A nanobody against a Sphingomonadales toxin

The nanobody covered a surface of this Sphingomonadales toxin formed by its N-terminal loop and neighbouring helices, where hydrophobic side chains lie among acidic ones.

Target sequence: MSFKGQNVDLTLAVEEDLAEIWRYSFDRWGIKKADSYFDNLVACCEKIGDCGVRSKATEGLPLGVEVMRCQEHYIFFMPDDRSIILAILHGSMDMLHHVKDRL

Starting nanobody: QVQLQESGGGLVQAGGSLRLSCAASEHTIPPMNMGWFRQAPGKEREFVAAINSRGGKTYYADSVKGRFTISRDNAKRTQYLQMSSLKPEDTAVYYCAASFFTPNPDDEESWRYWGQGTQVTVSS

Here is the predicted structure of the unmutated complex.
């Protein structure tokens, strides 16, 4: 997590995604690894805001939605002056269905 | 839902010390950025201190720098504000704050979750 200068917004739904990912990691690997994995996800979200990260369009994504891989998860976002994080999903999930539900 | 509970407020003589604590309601939650704001009677709420989720970065208002120290114990999901060299001007209700993202830690709108406050009174 970072202070000041962030050009990225998280919705309540994405905060819930982060909490669920943390709990899953905690149950499997304990608090130290869960905290580390969580911090890395937050850092990826910050990078989207700082760098205006642009991935190549993935076929099937809704117009204006981009994706960044972060560890074993995929961060879906809409790039803008203040990018909006839409979802953080595990690679085993039906990602396109979940992303469309967030629009 | 994250709920925050402050403790450790009270009456202390000028020049004295006091330690405030703020604990999250559940231990099975991810670490968050945490901070302290204060509000004196008739004044607007103002930033005091903040610490990031891992404890590596801290911020202080100029009025408390060198006198207050913020810290955290992630195993307990608890943050602490050690206040030393207290002045009557430090008299206020102190509020704990937490958020996963805190773009501007000195801006109260950057913080999502808030405690109910604990009174600190510094007598001359």
């Amino acid at each position: 997590m970072s202070f000041k200068g962030q050009n990225v917004d998280l919705t309540l739904a994405v905060e819930e995604d982060l909490a669920e990912i943390w709990r899953y990691s905690f149950d499997r690997w304990g608090i130290k690894k869960a905290d580390s994995y969580f911090d890395n996800l937050v850092a990826c979200c910050e990078k989207i805001g700082d760098c205006g990260v642009r991935s190549k369009a993935t076929e099937g994504l809704p117009l204006g939605v981009e994706v960044m891989r972060c560890q074993e998860h995929y961060i879906f976002f809409m790039p803008d002056d203040r990018s909006i994080i839409l979802a953080i999903l595990h690679g085993s999930m039906d990602m396109l269905h979940h992303v469309k539900d967030r629009l | 839902q994250v709920q925050l509970q402050e403790s450790g407020g009270g009456l202390v003589q000028a020049g004295g010390s006091l330690r405030l604590s703020c604990a999250a309601s559940e231990h099975t939650i991810p670490p968050m950025n945490m901070g302290w704001f204060r509000q004196a009677p008739g004044k607007e709420r103002e930033f005091v201190a903040a610490i990031n989720s891992r404890g590596g970065k801290t911020y202080y208002a100029d009025s408390v720098k060198g006198r207050f120290t913020i810290s955290r114990d992630n195993a307990k999901r608890t943050q602490y504000l050690q206040m030393s060299s207290l002045k009557p001007e430090d008299t206020a209700v102190y509020y704990c704050a937490a958020s996963f993202f805190t773009p501007n830690p000195d801006d109260e709108e950057s913080w999502r979750y808030w405690g109910q406050g604990t009174q600190v009174t510094v007598s001359s």

Numbering runs sequentially along each chain, without antibody conventions. All structures and outcomes were computed, and none was confirmed by experiment. Each mutant was built on and compared with the current lead, initially the starting nanobody.

The first mutant changed Arg54 to Tyr and Tyr59 to Asn in CDR2, and Pro103 to Leu and Arg112 to Asn in CDR3. Predicted binding was far weaker. The arginines had formed salt bridges with the target's Asp39 and Glu15, while Tyr59 and Pro103 had touched its Phe3 and Gln6. The mutant could not be placed reliably on the target, so no single change could be blamed.

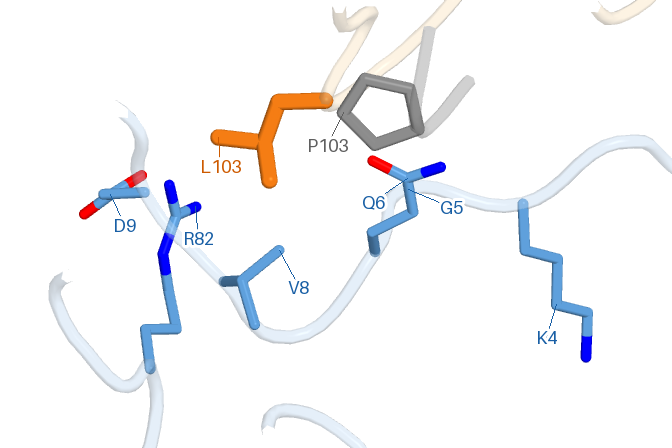
Pro103 to Leu near the target's Gln6 and Val8, with the old side chain gray, the new one orange and target residues blue. Here and below, any dashes link polar atoms that lie close in one sampled model; a bond that most other predictions lack is treated as absent in the text.

Changing Thr28 to Pro in CDR1 and Arg112 to Lys in CDR3 gave higher predicted affinity. Thr28 had only grazed the target, whereas proline packed against its Trp22 and Phe26, as suits a nonpolar ring beside aromatics. Lys112 gave up the salt bridge to the target's Glu15 but lay against that residue and hydrogen-bonded to the backbone of its Leu10. This mutant became the current lead.

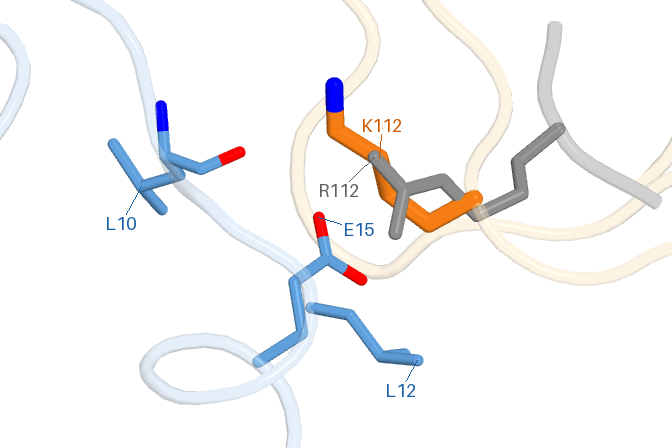
Arg112 to Lys beside the target's Leu10, Leu12 and Glu15.

With Pro30 to Val in CDR1 and Asn104 to Ser in CDR3, the model made binding much less likely. Pro30 had rested on the target's Trp22 and Phe38, and valine held no lasting contact. Position 104 was peripheral before and after, so losing proline's fit against the aromatics was the likelier cause.

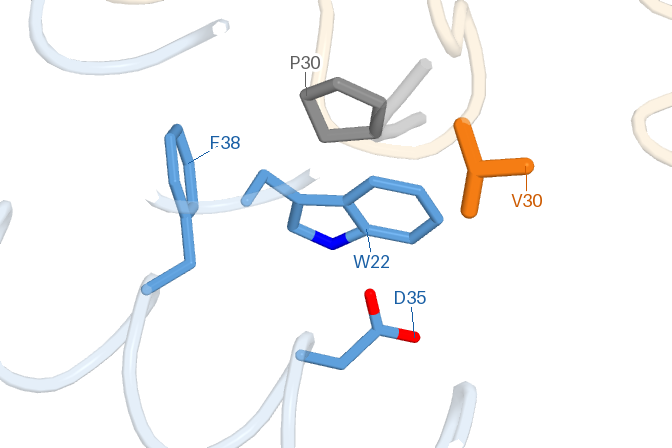
Pro30 to Val near the target's Trp22, Asp35 and Phe38.

Two CDR3 changes, Phe100 to Arg and Tyr113 to Lys, were predicted to destabilize the complex greatly. Phe100 had nestled among the target's Glu15, Leu18, Ala19 and Phe38, and Tyr113 had covered its Leu12 and hydrogen-bonded to its Glu16. Arginine made only glancing contact, lysine made none that lasted, and the binder shifted. Despite the nearby acids, positive charge apparently could not replace aromatic packing.

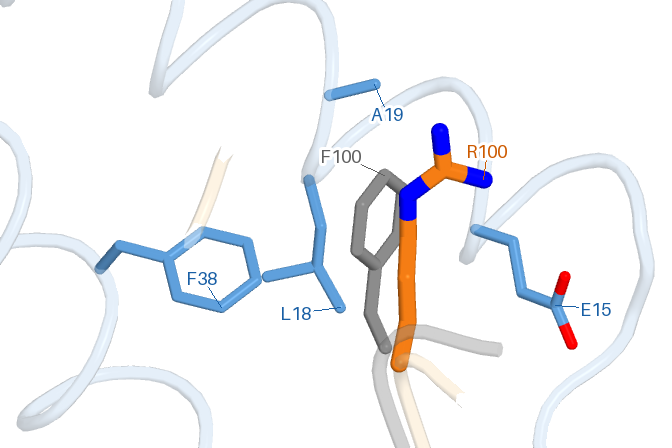
Phe100 to Arg among the target's Glu15, Leu18, Ala19 and Phe38.

Also in CDR3, Thr102 to Val with Pro103 to Ala made predicted affinity much higher. Valine kept threonine's contact with the target's Phe3 and added a backbone hydrogen bond to its Ser2. Alanine still touched the target's Gln6, but its backbone paired with Gly5 instead of Phe3 and Lys4. Valine's nonpolar surface and alanine's freer backbone may have fitted this target loop better. Both were carried into the current lead.

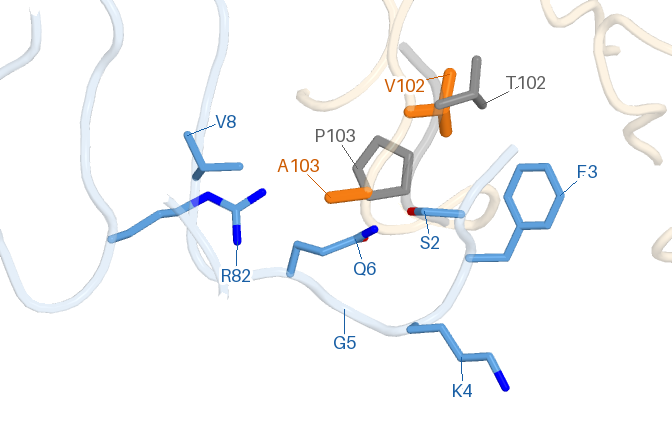
Thr102 to Val and Pro103 to Ala along the target's Ser2, Phe3, Gly5 and Gln6.

Pro31 to Arg and Met34 to Val in CDR1, Asn52 to Ser in CDR2 and Phe101 to Met in CDR3 together strengthened predicted binding. Where proline had hardly reached the target, Arg31 formed a salt bridge with its Asp39, and the binder's Arg54 gained another with Glu46. Met101 kept phenylalanine's contacts with the target's Val8, Leu10 and Glu46, trading Gln6 for Cys45. Position 52 stayed against the target's Phe3, and position 34 stayed out of the interface. The new charge pairs plausibly helped, though no change was isolated. All four entered the current lead.

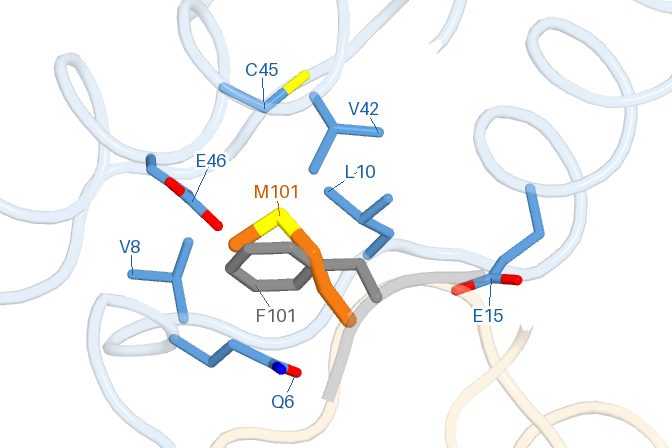
Phe101 to Met among the target's Val8, Leu10, Cys45 and Glu46.

In CDR1, Pro28 to Met with Pro30 to Phe left predicted affinity far lower. Met28 still reached the target's Trp22 and added Ala19, but Phe30 lost proline's hold on Trp22 and Phe38. As with valine earlier, hydrophobicity at position 30 was insufficient, suggesting that proline's shape or rigidity mattered.

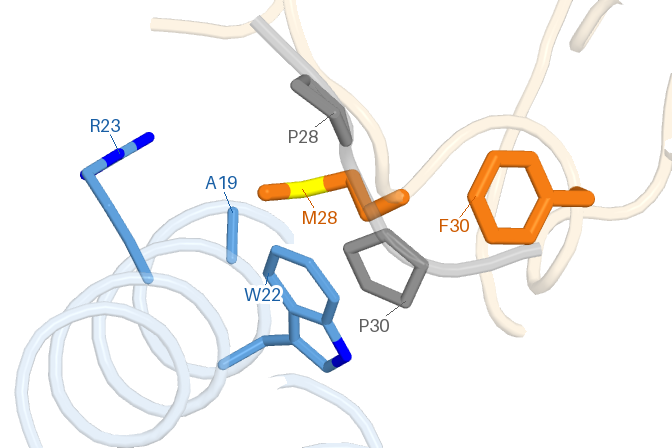
Pro28 to Met and Pro30 to Phe near the target's Ala19, Trp22 and Arg23, with the old binder laid onto the new pose.

Arg31 to Lys in CDR1, paired with Met101 to Trp in CDR3, was much less likely to bind, by the model. Lysine preserved the salt bridge to the target's Asp39, and tryptophan kept methionine's partners while adding the target's Met1 and Gln6. However, the binder's Pro30 came off Trp22 and Phe38. The bulky indole may have gained local contacts at the expense of the fit elsewhere.

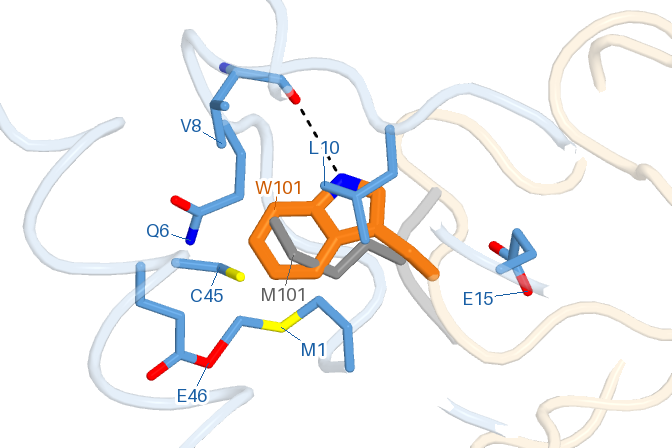
Met101 to Trp beside the target's Met1, Val8, Leu10 and Glu46.

Predicted binding fell sharply with Asn33 to Arg in CDR1 and Pro105 to Leu in CDR3. Asn33 had packed on the target's Phe3 and hydrogen-bonded to its Gln6, which arginine merely brushed. Pro105 had spanned the target's Met1, Ser2 and Phe3, while leucine contacted Phe3 and Gly5. Both longer side chains probably fitted the target's N-terminus less well.

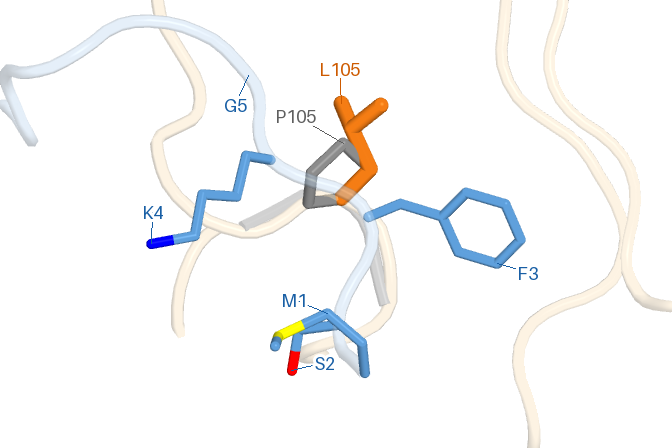
Pro105 to Leu along the target's Met1, Phe3 and Gly5.

Another mutant combined Ile51 to Thr and Arg54 to Leu in CDR2 with Met101 to Phe and Lys112 to Leu in CDR3. Its predicted affinity was much lower. Leu54 could not replace the salt bridge to the target's Glu46. Phe101 packed much as methionine had but lost a backbone hydrogen bond to the target's Glu15. Leu112 still touched that glutamate, and position 51 remained marginal. Removing two positive charges facing an acidic surface was a plausible cost.

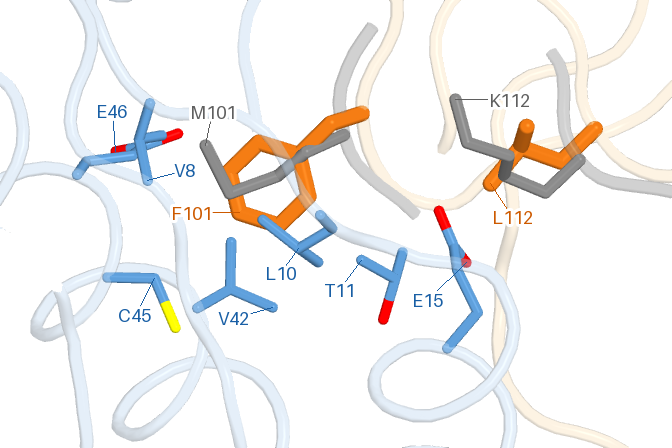
Met101 to Phe and Lys112 to Leu near the target's Val8, Leu10, Glu15 and Glu46.

Phe100 to Leu with Pro105 to Leu, both in CDR3, was predicted to destabilize the complex severely. Leu100 kept the target's Glu15 and Phe38 and reached Leu10, but lost Leu18, Ala19 and the backbone hydrogen bond to Glu15. Leu105 again left the target's Met1 and Ser2, and the binder's Tyr59 also lost Ser2. Either leucine could have been responsible.

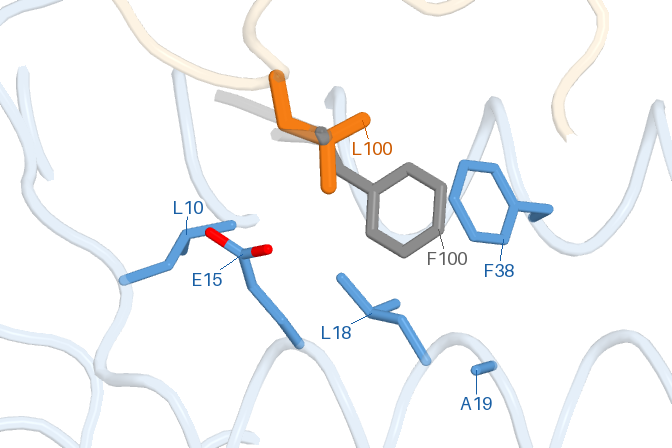
Phe100 to Leu among the target's Leu10, Glu15, Leu18 and Phe38.

Arg31 to Lys in CDR1 with Ser52 to Asn in CDR2 weakened predicted binding. This time lysine formed no salt bridge with the target's Asp39, so it seemed a less dependable partner than arginine. Asn52 touched the target's Phe3 as serine had, but the nearby binder residue Lys57 lost its contact with that ring.

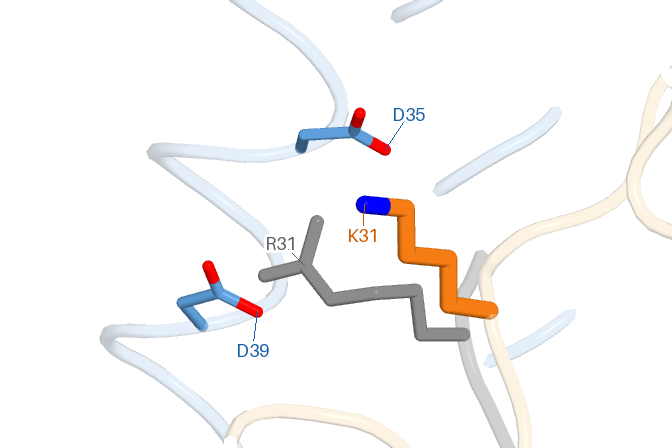
Arg31 to Lys near the target's Asp35 and Asp39.

The model rated binding far less likely after Asn33 to Leu in CDR1, Arg54 to Tyr and Lys57 to Met in CDR2, and Ala103 to Asn in CDR3. Leu33 lost the hydrogen bond to the target's Gln6, and Met57 moved from its Phe3 to Ser2. Tyr54 traded the Glu46 salt bridge for a hydrogen bond to the target's Asp39, which lost its bridge to the binder's Arg31. Asn103 made more hydrogen bonds to the target's loop than alanine had, but these apparently could not offset the losses.

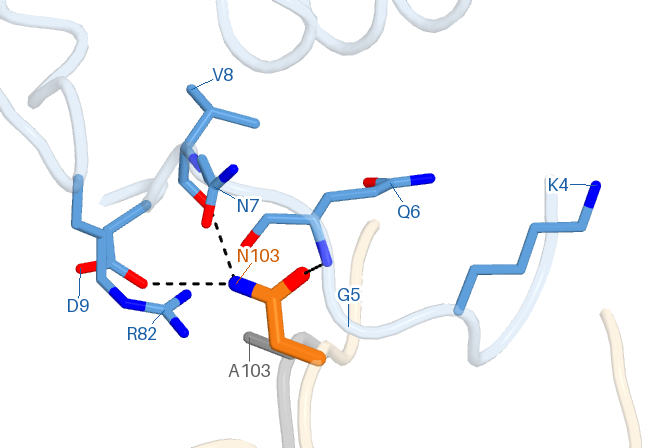
Ala103 to Asn beside the target's Gln6, Val8 and Asp9.

Asn33 to His in CDR1 and Ser53 to Phe in CDR2 lowered predicted affinity steeply. Histidine stayed on the target's Phe3 but lost the hydrogen bond to its Gln6, and Phe53, like serine, scarcely met the target. The binder's Pro30 packing and Arg54 salt bridge also disappeared, suggesting that the added bulk disturbed both loops.

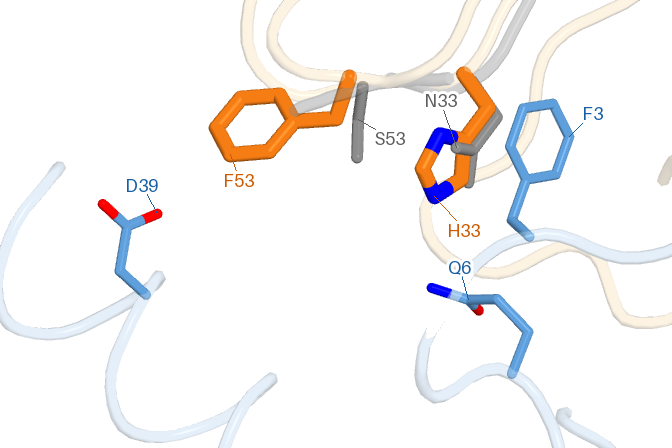
Asn33 to His and Ser53 to Phe near the target's Phe3, Gln6 and Asp39.

With Lys57 to Arg in CDR2 and Pro105 to Ser in CDR3, predicted binding was much weaker. Arginine lost lysine's packing on the target's Phe3. Serine kept Phe3 and hydrogen-bonded to the backbone of the target's Met1, but no longer packed on Met1 or Ser2. Like leucine, it may have lacked the rigidity with which proline shaped CDR3.

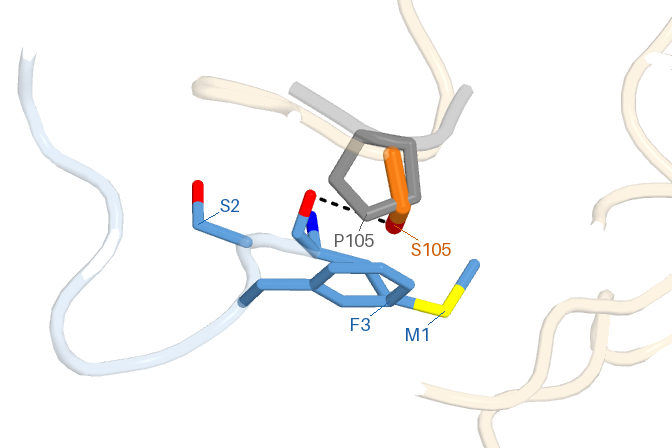
Pro105 to Ser beside the target's Met1, Ser2 and Phe3.

Phe100 to Leu and Tyr113 to Trp, both in CDR3, were predicted to destabilize the complex markedly. Here leucine kept all of phenylalanine's partners except the target's Ala19. Tryptophan still covered the target's Leu12 and Glu15 but, lacking tyrosine's hydroxyl, lost the hydrogen bond to Glu16. The binder's Ala103 also left the target's Val8 and Asp9. These modest local losses only partly explained so large a drop.

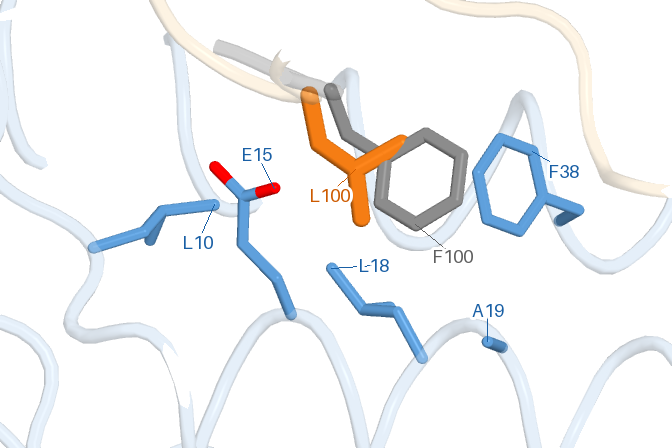
Phe100 to Leu near the target's Glu15, Leu18, Ala19 and Phe38.

The best design overall was the sixth mutant, with far stronger predicted binding than the starting nanobody and a confidently modelled interface. It carried Pro28, Arg31, Val34, Ser52, Met101, Val102, Ala103 and Lys112.

Final sequence: QVQLQESGGGLVQAGGSLRLSCAASEHPIPRMNVGWFRQAPGKEREFVAAISSRGGKTYYADSVKGRFTISRDNAKRTQYLQMSSLKPEDTAVYYCAASFMVANPDDEESWKYWGQGTQVTVSS

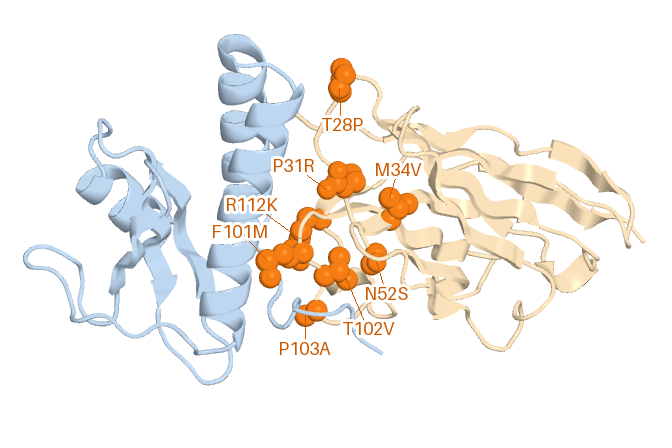
The whole final complex, with the target pale blue, the binder pale orange and side chains that differ from the start as orange spheres.

Although changes always came in groups, the predictions favored a consistent pattern. On the target's helices, they favored prolines at binder positions 28 and 30 against Trp22, with Pro30 also meeting Phe38. They favored phenylalanine at 100 against Leu18, Ala19 and Phe38, and tyrosine at 113 to cover Leu12 and hydrogen-bond to Glu16. The target's Asp39, Glu46 and Asp35 paired with the binder's Arg31, Arg54 and framework Arg77, while Lys112 lay against its Glu15.

Along the target's N-terminal loop, the predictions favored flexible methionine at 101 against Val8 and Leu10, and compact Val102 and Ala103 making backbone hydrogen bonds. The binder's Asn33, Ser52, Lys57, Tyr59 and Pro105 surrounded the target's Phe3, with Asn33 also hydrogen-bonding to Gln6. The predictions argued against replacing Pro30 or Pro105, shrinking or charging Phe100, removing the charge at 54, and adding bulk at 33 or tryptophan at 101.